# Reading the interface between a minibinder and a toxin

The binder covers a surface made of two helical stretches and the N-terminal loop of a toxin from Alphaproteobacteria. Aromatic and aliphatic side chains lie there among charged ones.

Target sequence: MAEPRWRIHPAARDDLAAIWRYGMETWGAAQADAYADSLFALFDLLADFPEMARERAEFTPPVRIHPSGAHLVVYRLEQGRPEILRILHARQDLMAFLSE

The starting design is an 88-residue minibinder with three helices: DPDADRARRAAIQFEILLDTLDALQEIAEERRRLAETEPEEAVDRAVRRAARRLFRRSLRLQRRYGGRRGARVFRAYFRRLARAIFGI

All structures here come from modelling, and the effects on binding are computed from them rather than measured. Mutations always refer to the binder, and each variant is built on and compared with the baseline, the best design so far.

## Helices 1 and 3 across the target's face

Q: What do E15D, R48V, R80K and A84E do together?

A: Computed binding falls sharply, and no reliable binding mode emerges. In the baseline, binder Glu15 pairs with target Arg13, and binder Arg80 with target Asp37 and Asp44. Their replacements keep the charge but change the reach. Binder Ala84 rests against target Trp6, where glutamate may fit poorly, though no mutation is isolated.

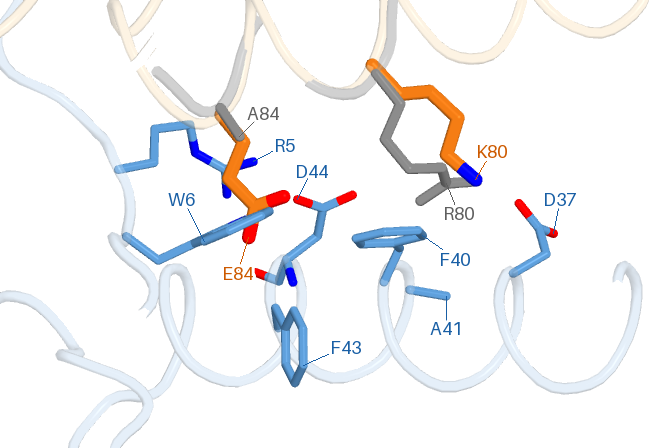
A84E and R80K overlaid on the baseline pose, with old side chains gray, new ones orange and target residues, including Trp6, Asp37 and Asp44, blue. Each close-up shows one of several predicted models, with close polar atoms joined by dashes; the text counts only contacts that most of the models share.

Q: How does F14V with R32Y fare?

A: It is predicted to bind far more weakly, with no dependable placement. Binder Phe14, on helix 1, lies against target Leu16, Trp20 and Ala36, while binder Arg32 only grazes target Glu3. Valine is plausibly too small for that hydrophobic patch, although R32Y may contribute.

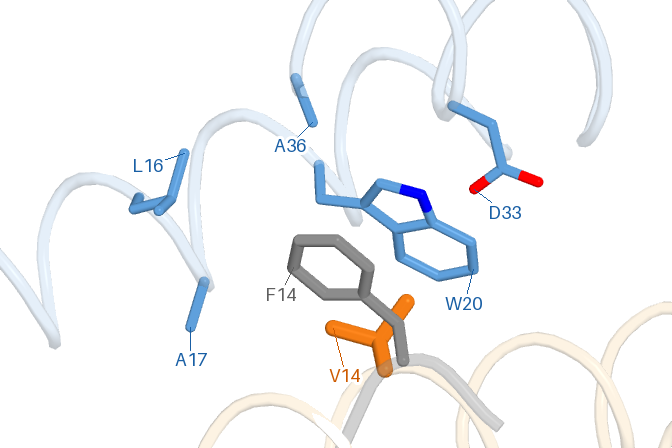
F14V overlaid on the baseline pose, near target Leu16, Trp20 and Ala36.

Q: What follows from Q25I alone?

A: The modelled interaction gets much weaker, and its geometry becomes uncertain. Binder Gln25, on helix 1, hydrogen-bonds to the backbone of target Ile8, which an isoleucine side chain cannot do.

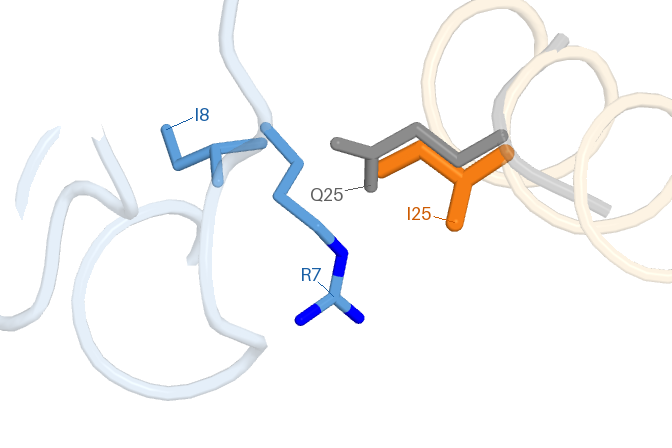
Q25I overlaid on the baseline pose, beside target Arg7 and Ile8.

Q: What about L21M, D22A, R32A and R80P?

A: They are expected to reduce affinity greatly, and the complex is poorly defined. Alanine cannot keep binder Asp22's salt bridge to target Arg13, and proline removes binder Arg80's charge and may distort helix 3. Individual effects cannot be separated.

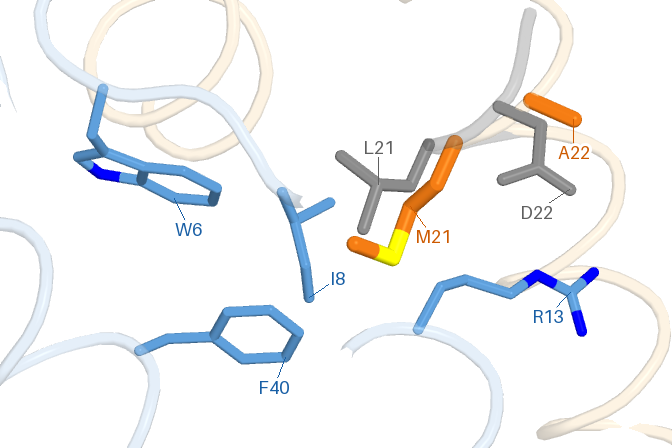
L21M and D22A overlaid on the baseline pose, near target Trp6, Ile8 and Arg13.

Q: How do L21Y and I85Y affect the design?

A: Computed binding drops steeply, without a trustworthy arrangement. Binder Leu21 nestles against target Trp6 and Ile8, and binder Ile85 skims the same loop. Either tyrosine could crowd it.

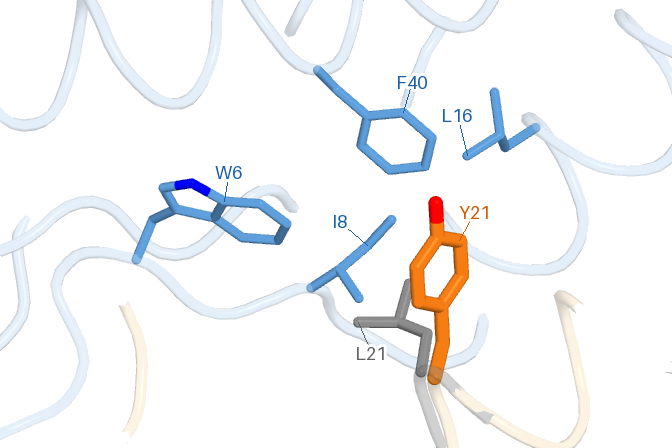
L21Y overlaid on the baseline pose, near target Trp6, Ile8 and Phe40.

Q: What does Y77L do?

A: It is expected to hurt badly, leaving the binder's placement unsure. Binder Tyr77, on helix 3, lies against target Asp37 and Phe40 and hydrogen-bonds to the backbone of target Asp33. Leucine has no polar group, which may suit this acidic edge poorly.

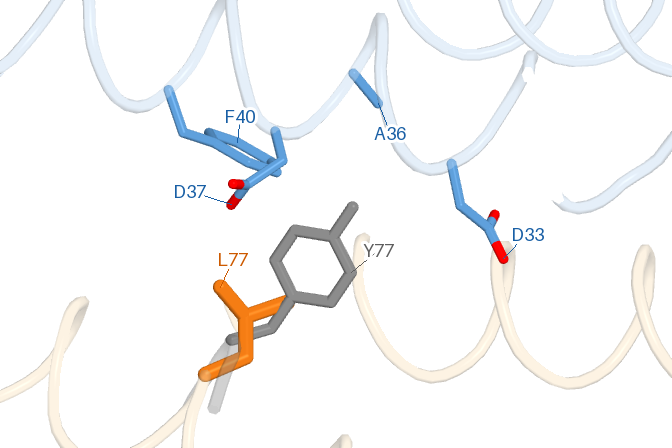
Y77L with target Asp33, Asp37 and Phe40.

## Around the target's Met24 and N-terminal loop

Q: What happens with A7K?

A: The modelled interaction gets stronger, and A7K joins the baseline. Binder Ala7, early in helix 1, hardly reaches target Met24, whereas lysine lies against it. The long hydrocarbon stem of lysine probably supplies useful packing.

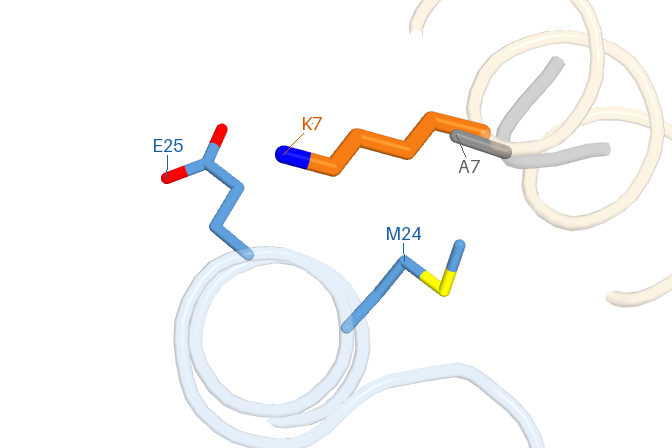
A7K with target Met24 and Glu25.

Q: How do L17W, V47W, R80A and A84E fare?

A: This variant is predicted to bind much more weakly and has no reliable pose. R80A removes the charge that pairs with target Asp37 and Asp44, and A84E puts an acid beside target Trp6. The tryptophans add bulk, including where binder Val47 meets target Met1. Any of these could be responsible.

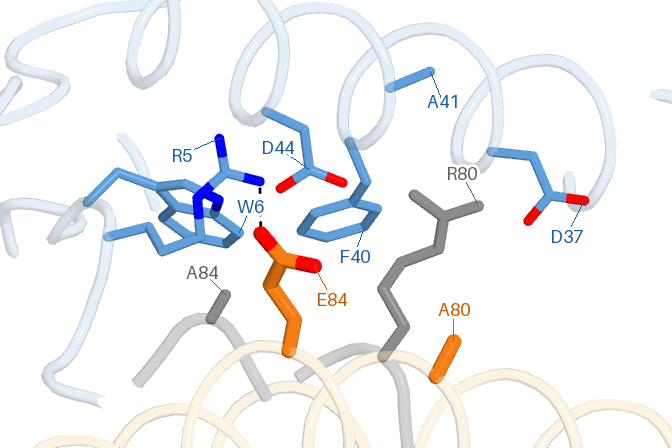
R80A and A84E with target Trp6, Asp37 and Asp44.

Q: What is the effect of A10I with I85Y?

A: Computed binding goes far down, and the new contacts are uncertain. Binder Ala10 sits against target Trp20 and Met24, where branched isoleucine may fit awkwardly. I85Y again accompanies a large loss, but is never tested alone.

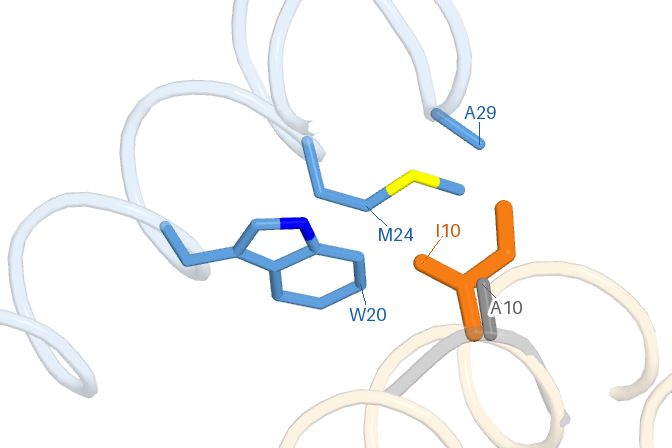
A10I overlaid on the baseline pose, near target Trp20, Met24 and Ala29.

Q: How does Q25W compare with the baseline?

A: It is expected to reduce affinity severely, with no convincing binding mode. Tryptophan can donate a hydrogen bond, but its rigid ring probably cannot approach the backbone of target Ile8 as glutamine does.

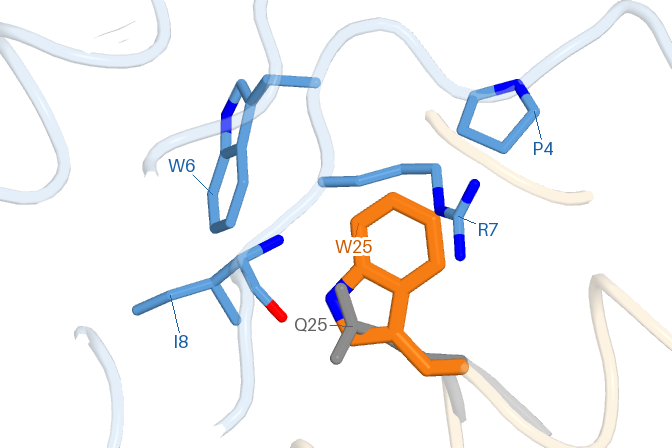
Q25W overlaid on the baseline pose, near target Trp6, Arg7 and Ile8.

Q: What do Q25Y, R80H, A84E and F86I do?

A: The modelled interaction becomes far weaker and loses its defined geometry. The mutations replace binder residues that contact target Ile8, Asp37, Asp44, Trp6 and Met1. Every variant carrying A84E also changes binder Arg80, so those effects stay entangled.

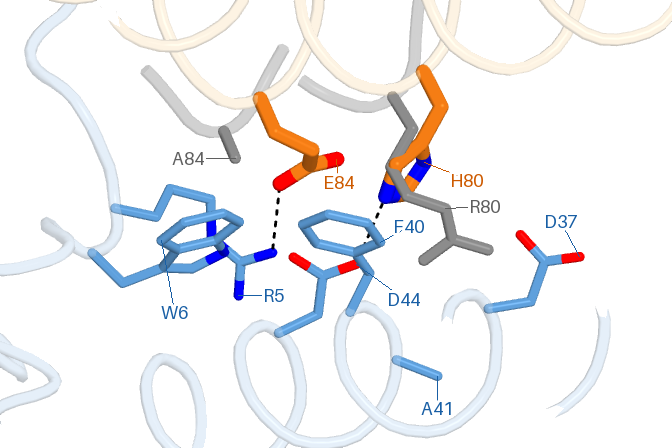
A84E and R80H with target Trp6, Asp37 and Asp44.

Q: What comes of R32L?

A: Computed binding goes down. In the current baseline, binder Arg32 on helix 1 forms a salt bridge with target Glu3, while leucine makes no lasting contact. Binder Glu15 also loses target Arg13, and binder Leu18 loses target Leu16. A new bridge from binder Arg69 to target Asp33 apparently does not compensate.

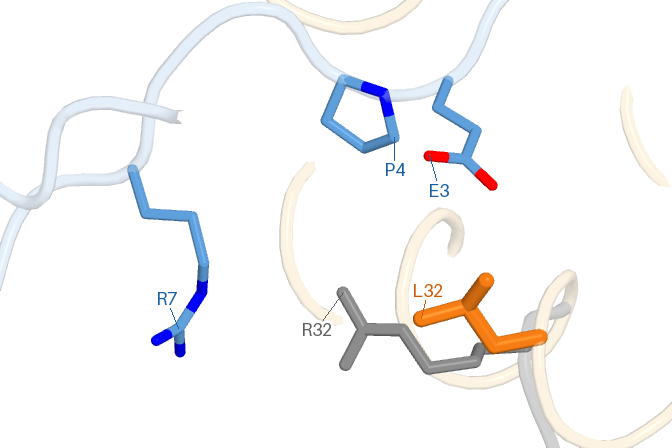
R32L with target Glu3, Pro4 and Arg7.

Q: How does Q25L fare?

A: Much weaker binding is predicted, with the placement in doubt. Leucine is close to glutamine in size but lacks its amide. Together with Q25I and Q25W, this suggests that a well-placed hydrogen bond to target Ile8 is what matters.

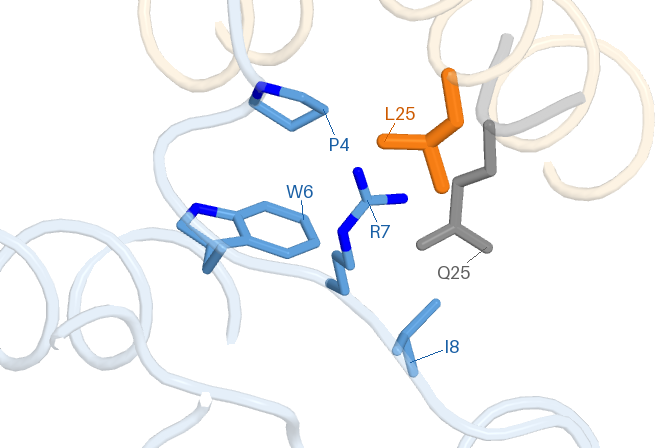
Q25L with target Trp6, Arg7 and Ile8.

## Along the target's helices

Q: What happens with D44E and V73K?

A: Computed binding rises greatly, and both mutations enter the baseline. Binder Val73 on helix 3 has no consistent partner, but lysine there forms a salt bridge with target Asp33. Binder Tyr77 shifts its hydrogen bond from that residue's backbone to target Asp37. Binder position 44, on helix 2, makes no lasting contact either way, so the new charge pair is a plausible but unisolated cause.

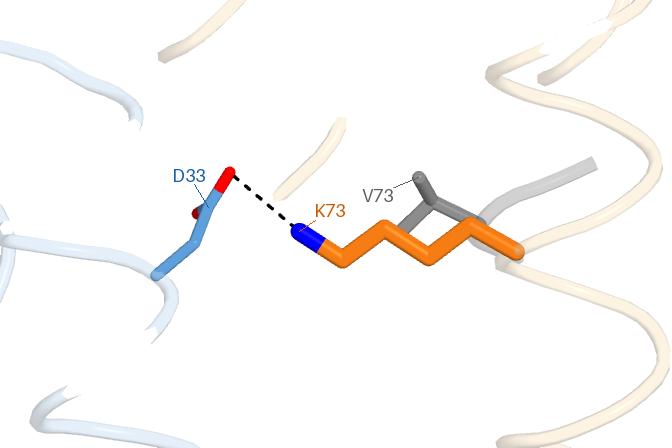
V73K with target Asp33.

Q: What does D19N do?

A: Predicted binding stays about level, so the baseline is kept. The salt bridge from binder Asp19 on helix 1 to target Arg13 becomes a hydrogen bond. A neutral partner may suffice because other binder acids lie near that arginine.

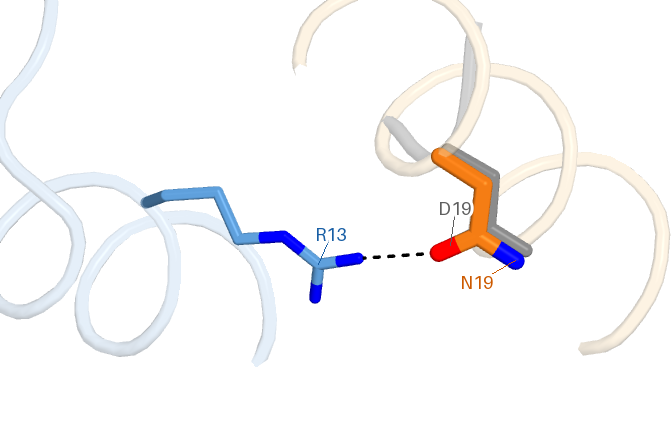
D19N with target Arg13.

Q: What about A10D, D19N, Y77Q and F86L together?

A: They are expected to enhance affinity, and all are carried forward. Binder Asp10 keeps alanine's contact with target Trp20 and adds target Ala29, and binder Asn19 hydrogen-bonds to target Arg13. Binder Gln77 gives up tyrosine's hydrogen bond and packing and only brushes target Asp37, while binder position 86 remains peripheral.

Elsewhere, binder Ala28 and Ile85 settle against target Pro4, and binder Glu40 against target Met1. These gains may outweigh the losses, but the contacts single out no mutation. Unlike leucine, glutamine keeps position 77 polar, although its surroundings have also changed since Y77L.

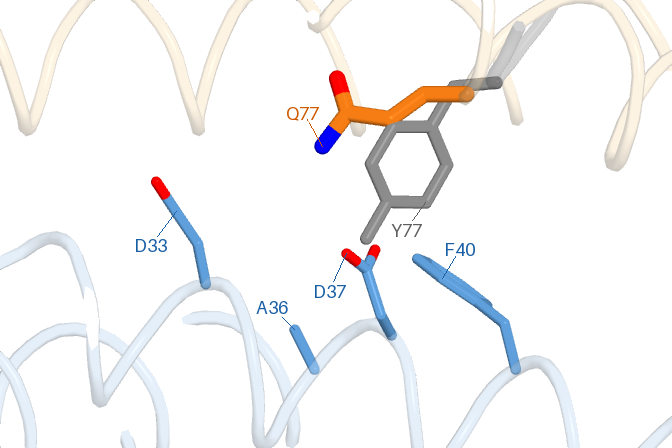
Y77Q with target Asp33, Asp37 and Phe40.

Q: How do F14L and R83E fare?

A: The modelled interaction gets much weaker. Binder Leu14 keeps target Trp20 but trades target Leu16 and Ala36 for Arg21 and Met24. Binder Leu17 picks up target Trp20, while binder Lys7 and Asp10 lose their packing, suggesting that helix 1 shifts without the aromatic ring. Binder position 83 has no steady partner before or after, though its charge reversal could also matter.

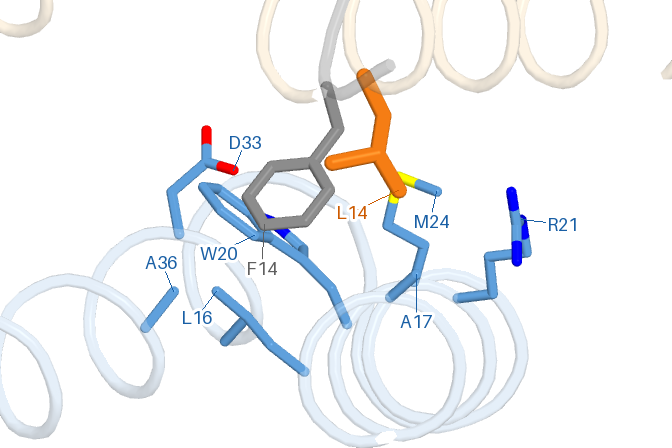
F14L with target Leu16, Trp20, Arg21, Met24 and Ala36.

## The whole interface

The best design carries A7K, A10D, D19N, D44E, V73K, Y77Q and F86L. It is predicted to bind far more tightly than the start, with a confidently modelled interface.

Final sequence: DPDADRKRRDAIQFEILLNTLDALQEIAEERRRLAETEPEEAVERAVRRAARRLFRRSLRLQRRYGGRRGARKFRAQFRRLARAILGI

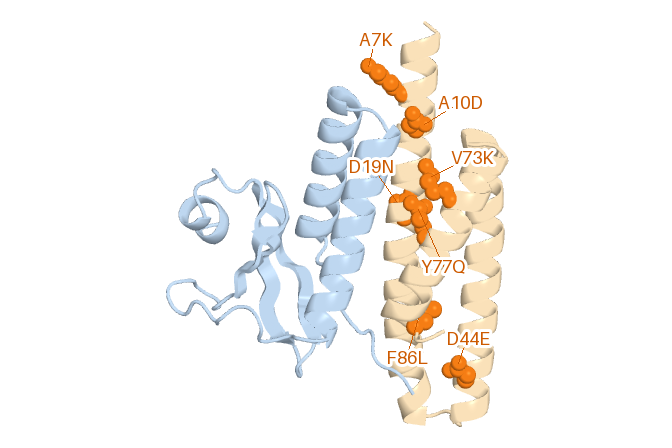
The final complex, with the target pale blue, the binder pale orange and side chains that differ from the start as orange spheres.

The predictions favor a hydrophobic center: binder Phe14 against target Leu16, Trp20 and Ala36, binder Leu18 alongside, and binder Leu21 and Leu81 against target Trp6 and Phe40. Along the target's loop, they favor the amide of binder Gln25 at the Ile8 backbone, and a small binder Ala84 whose backbone bonds to that of target Arg5.

Around this center, they favor a long side chain at binder position 7 to reach target Met24, and complementary charges, with binder Lys73 facing target Asp33 and binder Asp22 facing target Arg13. Binder position 19 can be acidic or an amide.

In the binder, the predictions argue against hydrophobic replacements for Gln25 and against leucine at 32 or 77. Less certainly, since these changes come only in combinations, they also disfavor shrinking Phe14, tyrosine at 21 or 85, replacing Arg80 and glutamate at 84.